Side-chain substitutions in a minibinder against a DinB family protein

The target was a DinB family protein from Fodinibius roseus.

Target sequence: MDTGKILVQQNITFLEQGETMVRDIGSDYYARLSIAESLGTIGSHYRHILDMYRCFLKGIGQGMIRYDQRDRDKNIENSAQAAIEESNRLISGLKETATLTNPEDPIKVQRTLRGNETVHLITSVGRELDVLTSHTVHHYAIIALILNSHGIECRQDFGVAPSTLEYRNDDKT

Starting binder sequence: MSNKEQIKEAAEILIKYYKENPDEFSEELIKLYEKIAESPENAIEIIKLFEKGQKEKHPELLERYKKELQ

Backbone model:
Amino acid sequence: MDTGKILVQQNITFLEQGETMVRDIGSDYYARLSIAESLGTIGSHYRHILDMYRCFLKGIGQGMIRYDQRDRDKNIENSAQAAIEESNRLISGLKETATLTNPEDPIKVQRTLRGNETVHLITSVGRELDVLTSHTVHHYAIIALILNSHGIECRQDFGVAPSTLEYRNDDKT
Amino acid sequence: MSNKEQIKEAAEILIKYYKENPDEFSEELIKLYEKIAESPENAIEIIKLFEKGQKEKHPELLERYKKELQ
């Protein structure tokens, strides 16, 4: 598997971990208010993750990613079923991206500066796939804290780097 | 892993994240997650005490963090 397919597959695996987590916890916990206000809800963290992937996929087609122009769809934040449906759409979009791009391909990221000025930073598709991974791991760690505070254990693979999962599986052959 | 082991692992991931991606709030978050990693069975109480302290000392940073979740 070439580098571009590996980077995309890592992100697909993370979205699959997230979809599995949402299916496991269901509507009972997805939008449940945390007793620690600063943690937010699982749904808010997962919607953040999905928003980033949506911005990435939209930007790949346009040559410019705008992570600061998120939809902030409250239905995705409040509905486990809506989040699952969006996860599947994004997984499909990532699979298409793997056929259309190389990790070295240049792309721009728009950033909004103080005073509402915008700048365009030069980056690469592969670098942005790594940004998505790092962002997702961060939110998954917070989701793990929320779930464990309710006495709910996460699956052993939740939030684990996809390359680590592949290493573990290769040991079984 | 047990609940305590998963809480500790999550806190360690967050410590690493904020050390690698520093911002205005990172120093306080690192301290928070270090306390959680040391005493994972008390994670919620530690977070609630952190929230109270930030409301008293740095309310603008706590509000920024909460807005970033939106």

All structures and binding outcomes here were predicted by computation, and none was measured.

1. E51N, in binder helix 3, was predicted to be deleterious relative to the starting design, which remained the incumbent. Glutamate had lain against target A36, E37 and S38, hydrogen-bonding to the backbone of the latter two and to the S38 side chain. Asparagine, shorter and uncharged, kept only the side-chain bond.

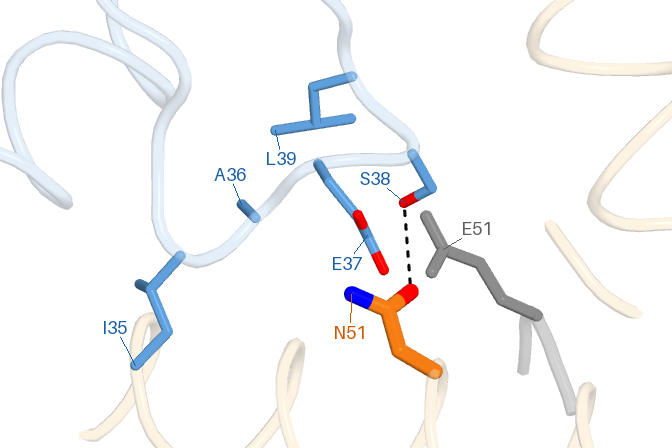
E51N beside target I35, A36, E37, S38 and L39, with the old side chain gray, the new one orange and target residues blue. Each close-up shows one of several predicted models, with close polar atoms joined by dashes; the text goes by what most predictions agree on, which may be fewer bonds.

2. M1F was predicted to be neutral and was not kept. The binder's N-terminal methionine had only grazed target E153 and Q156, and phenylalanine merely brushed E153, apparently finding little surface to cover.

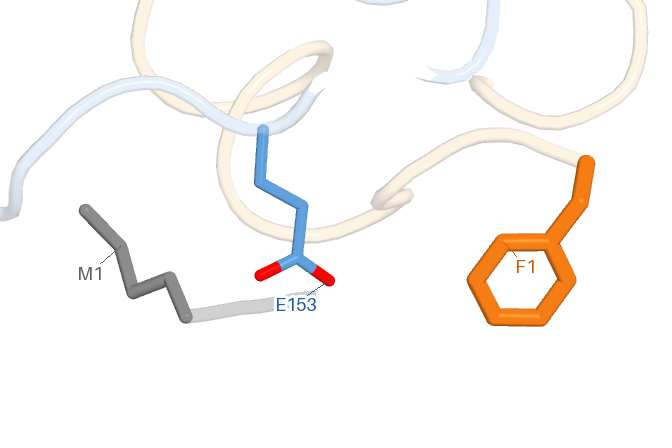
M1F near target E153, with the old binder laid onto the new pose.

3. Q6N+I47L+L62V was far inferior by the score. In helix 1, shortening binder Q6 removed hydrogen bonds to target N148 and the C154 backbone. Binder L47 kept target L39 but lost A36, and V62 lost a glancing contact with target S38. The missing hydrogen bonds were a plausible cause, though no substitution was isolated.

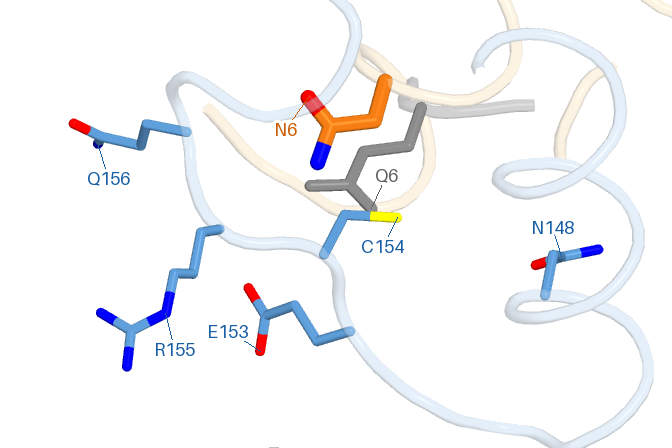
Q6N with target N148, E153, C154, R155 and Q156.

4. E28I, in helix 2, was predicted to be beneficial and gave the new incumbent. Neither side chain touched the target steadily. Elsewhere, binder I47 lost target A36, and binder E51 lay near the like-charged target E37. These contacts did not explain the gain.

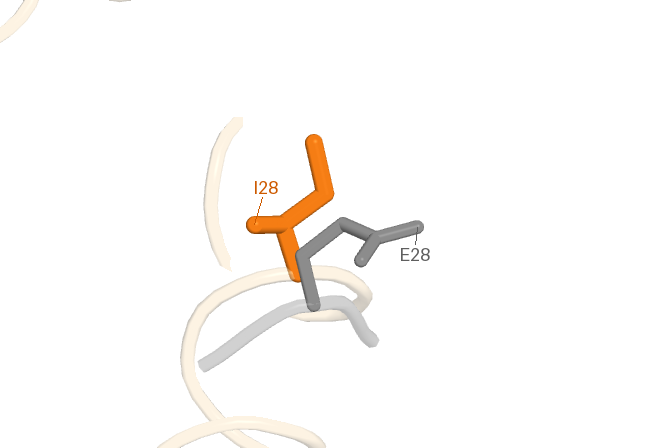
E28I, with no target residue close enough to be drawn.

5. L69Q, in helix 4, was neutral by the score, so leucine stayed. Glutamine gave up packing against target H45 but hydrogen-bonded to H138 and, through its own backbone, to H48. The polar contacts may have offset the lost packing.

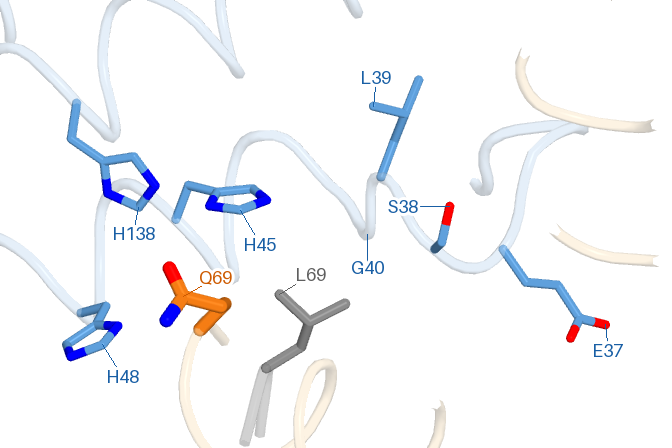
L69Q with target E37, S38, L39, G40, H45, H48 and H138.

6. I44E was predicted to be neutral and was set aside. This helix 3 position had touched target I35 and S149, and glutamate retained only I35. Its tolerance of a charge suggested a partly exposed site.

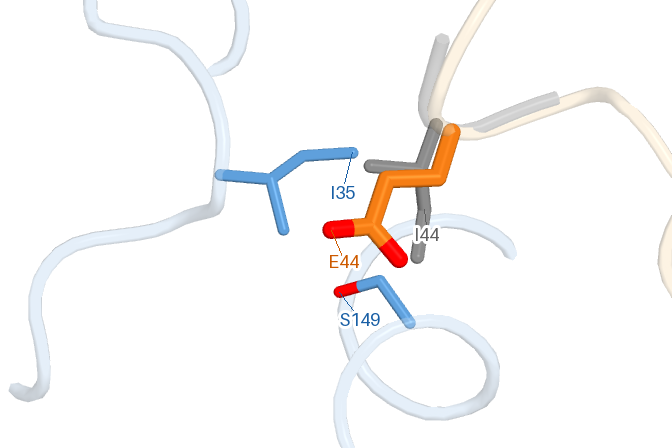
I44E beside target I35 and S149.

7. Q6I+E24V+L62F scored level with the incumbent and was not adopted. Isoleucine touched target C154 but could not make glutamine's hydrogen bonds, and valine removed a binder loop's salt bridge to target R114. Phenylalanine in helix 4 rested more fully against target S38 than leucine had, perhaps compensating.

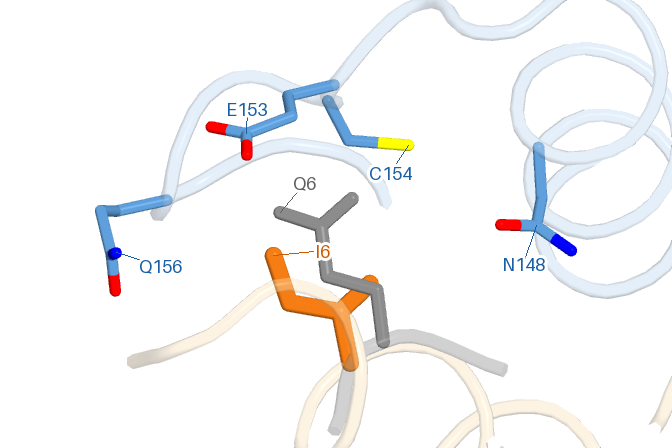
Q6I with target N148, E153, C154 and Q156.

8. Q6L+I7W+K55Y was predicted to be deleterious. Leucine lost the hydrogen bonds of binder Q6, while tryptophan kept the packing against target L145 and N148 and added a bond to N148. Tyrosine lost a marginal contact with target E37. Binder Y18 also lost its bond to target H138, so the cost may have been spread along helix 1.

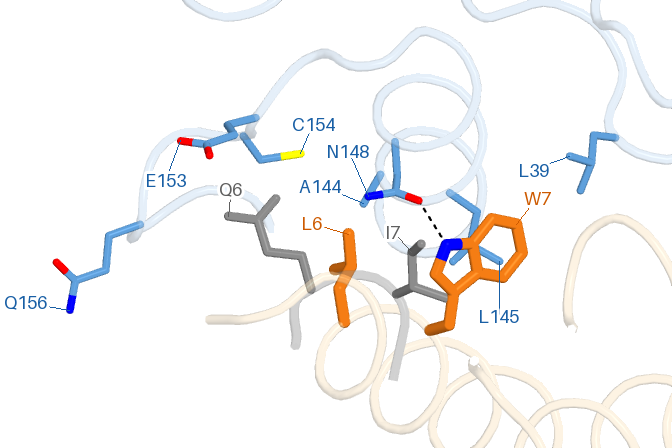
Q6L+I7W with target L39, A144, L145, N148, E153, C154 and Q156.

9. E51K was predicted to be strongly deleterious. Lysine formed a salt bridge with target E37 but forfeited the hydrogen bonds to the backbone of E37 and S38. Backbone NH groups need an acceptor, which lysine's side chain lacks, and this probably outweighed pairing with the nearby charge.

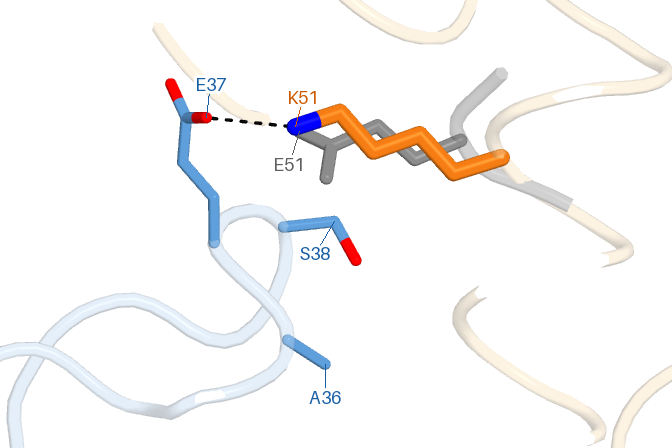
E51K beside target A36, E37 and S38.

10. E51D was neutral by the score, and glutamate was retained. Aspartate lost the bond to the target E37 backbone, but touched A36 and bonded to both the backbone and side chain of S38. Since the similarly sized asparagine had been inferior, negative charge seemed to matter more than length.

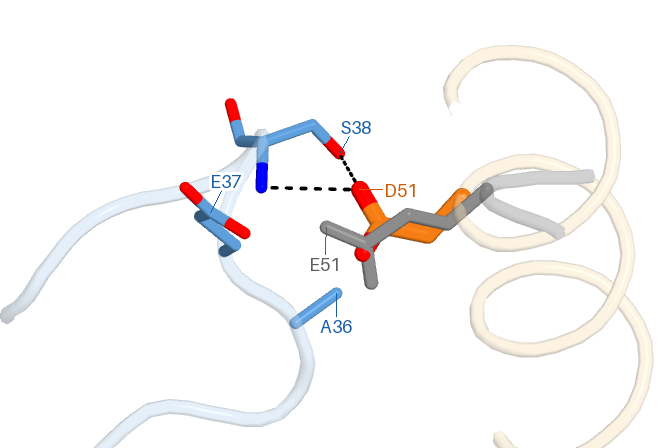
E51D beside target A36, E37 and S38.

11. E24Y+E51L+L69Y scored far below the incumbent. The variant could not be placed reliably on the target, leaving its contacts unknown. The replaced residues had supplied, respectively, a salt bridge to target R114, bonds to the E37 and S38 backbone, and packing against H45. Losing the binder E51 carboxylate was a likely contributor.

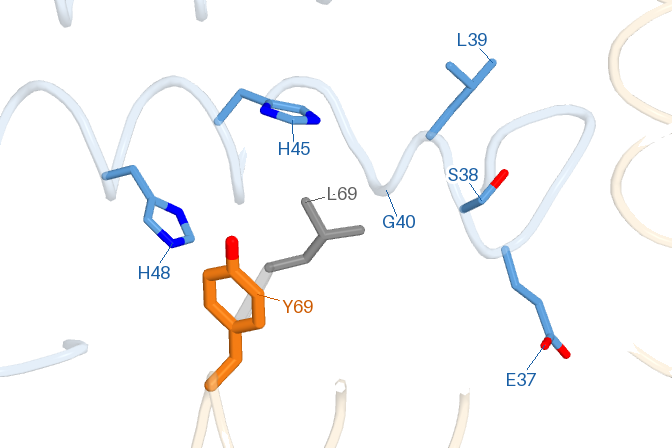
L69Y with target E37, S38, L39, G40, H45 and H48, the variant laid onto the earlier design's pose.

12. L14F+I47W+K55V was predicted to be strongly deleterious, and its binding arrangement was uncertain. Binder L14 had nestled among target H138, A141 and I142, binder I47 had met target L39, and binder K55 had grazed target E37. Two larger aromatic side chains may have crowded the interface, but no dependable structure showed this.

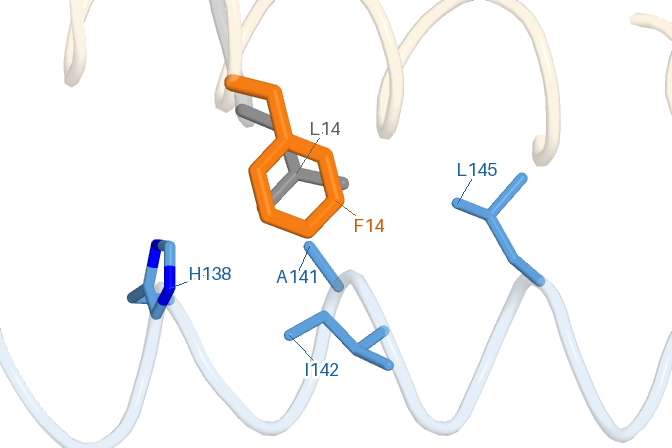
L14F with target H138, A141, I142 and L145.

13. N3R, early in helix 1, was predicted to be neutral and was not carried forward. Asparagine had hydrogen-bonded to target N148 and touched N148 and G151. Arginine bonded to the N148 backbone instead and extended the packing to E153, without evident advantage.

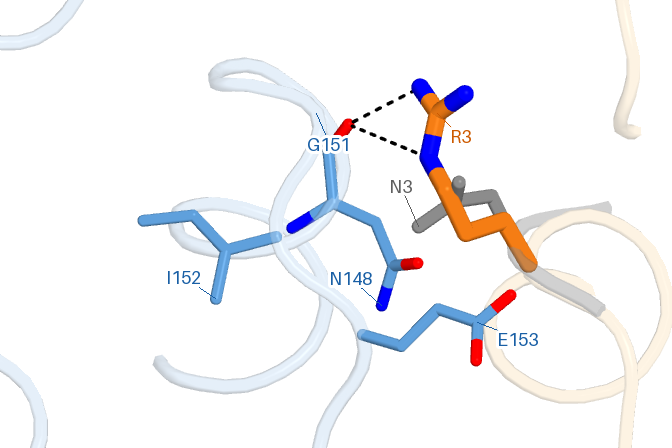
N3R with target N148, G151, I152 and E153.

14. I13T+L49E+G53Y was superior by the score and became the incumbent. Threonine in helix 1 preserved isoleucine's contact with target A141, while positions 49 and 53 in helix 3 had no steady target contact before or after. Binder I36 and I47 now met target L145, and binder L62 met target S38, although other packing was lost, including binder I47 against target L39. The helices may have settled differently, but no single substitution could be credited.

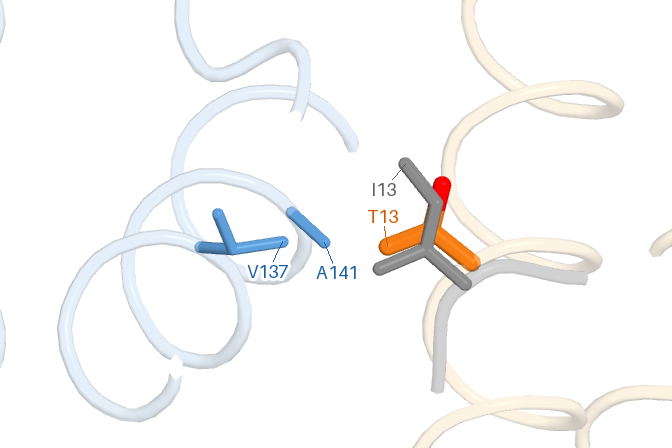
I13T beside target V137 and A141.

15. I44V was neutral by the score, leaving the incumbent in place. The smaller valine kept target I35 and lost S149, as glutamate had, again suggesting that the S149 contact was dispensable.

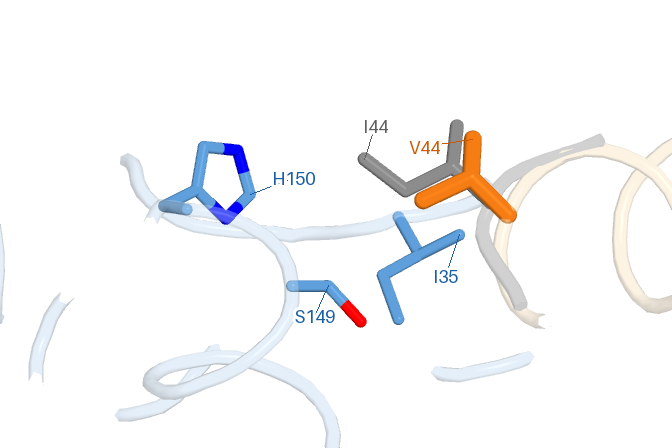
I44V with target I35, S149 and H150.

16. I7L, in helix 1, was predicted to be neutral and was not kept. Leucine maintained the packing against target L145 and N148 and also reached S149. The site appeared to accept either aliphatic shape.

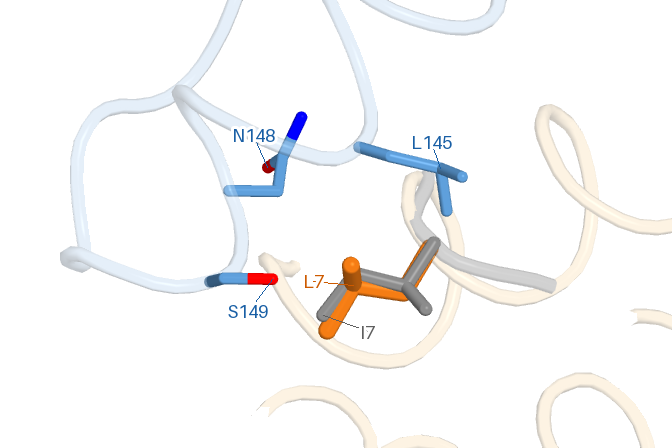
I7L with target L145, N148 and S149.

17. E9F+Y33L+L69Q was inferior by the score. Phenylalanine in helix 1 traded a salt bridge with target R168 for packing against V160. Leucine in helix 2 lost tyrosine's faint contacts with target L39 and L145. Glutamine gave up packing against target L39, while its backbone bonded to H48. L69Q alone had been neutral in an earlier incumbent, which pointed tentatively to the other substitutions.

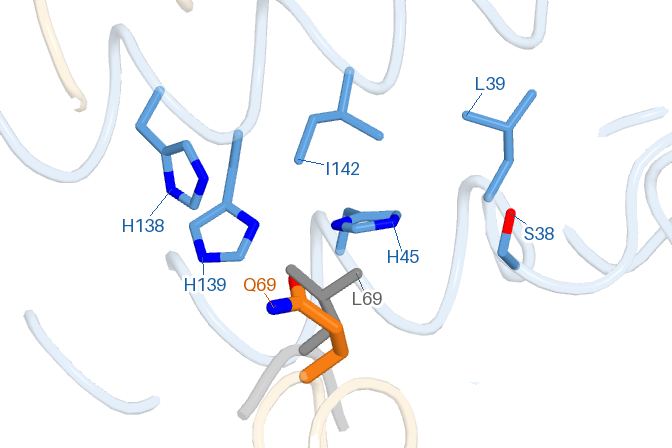
L69Q with target S38, L39, H45, H138, H139 and I142.

18. E51Q was predicted to be deleterious. Glutamine kept the hydrogen bonds to target E37 and S38, though it lost packing against S38, and binder I36 lost target L145. With size and bonding so similar, the missing charge was the likeliest cause, since a carboxylate generally accepts stronger hydrogen bonds than an amide.

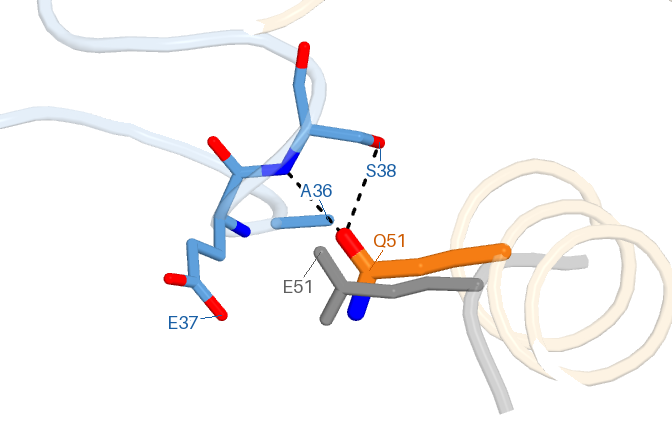
E51Q beside target A36, E37 and S38.

The best design was variant 14, which carried I13T+E28I+L49E+G53Y and was far superior to the start by the score, with a confidently predicted interface.

Final binder sequence: MSNKEQIKEAAETLIKYYKENPDEFSEILIKLYEKIAESPENAIEIIKEFEKYQKEKHPELLERYKKELQ

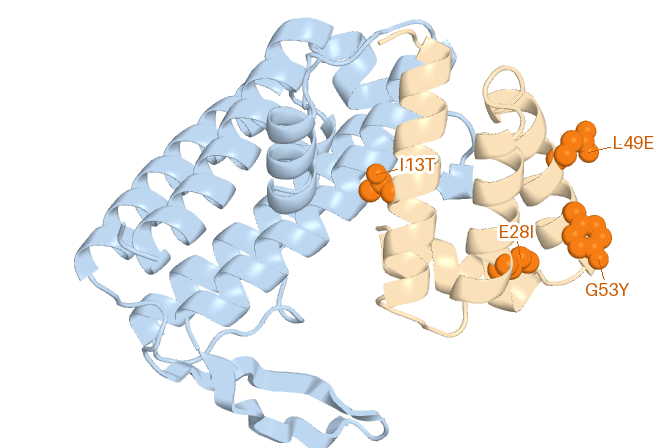
The whole final complex, with the target pale blue, the binder pale orange and the side chains that differ from the start as orange spheres.

The predictions most clearly favored a carboxylate at binder position 51, accepting hydrogen bonds from the target around E37 and S38. Glutamate and aspartate both served, whereas amides were inferior and lysine far inferior, despite the neighboring acid.

Helix 1 carried much of the remaining modelled interface. Aliphatic binder I7, A10 and L14 covered target A141, I142 and L145, and aromatic binder Y17 and Y18 met target H138. Polar binder N3 and Q6 bonded to target N148, and acidic binder E9 paired with target R168. Of these, only positions 3 and 7 were varied alone, and they tolerated arginine and leucine, respectively. Elsewhere, binder positions 44 and 69 accepted polar replacements.

Besides removal of the charge at binder position 51, the predictions disfavored combinations that put large aromatics at positions 7, 9, 14 or 47, although individual effects were unresolved. Both gains involved positions without steady target contact, so the favored design kept its main anchors and changed mostly away from the interface.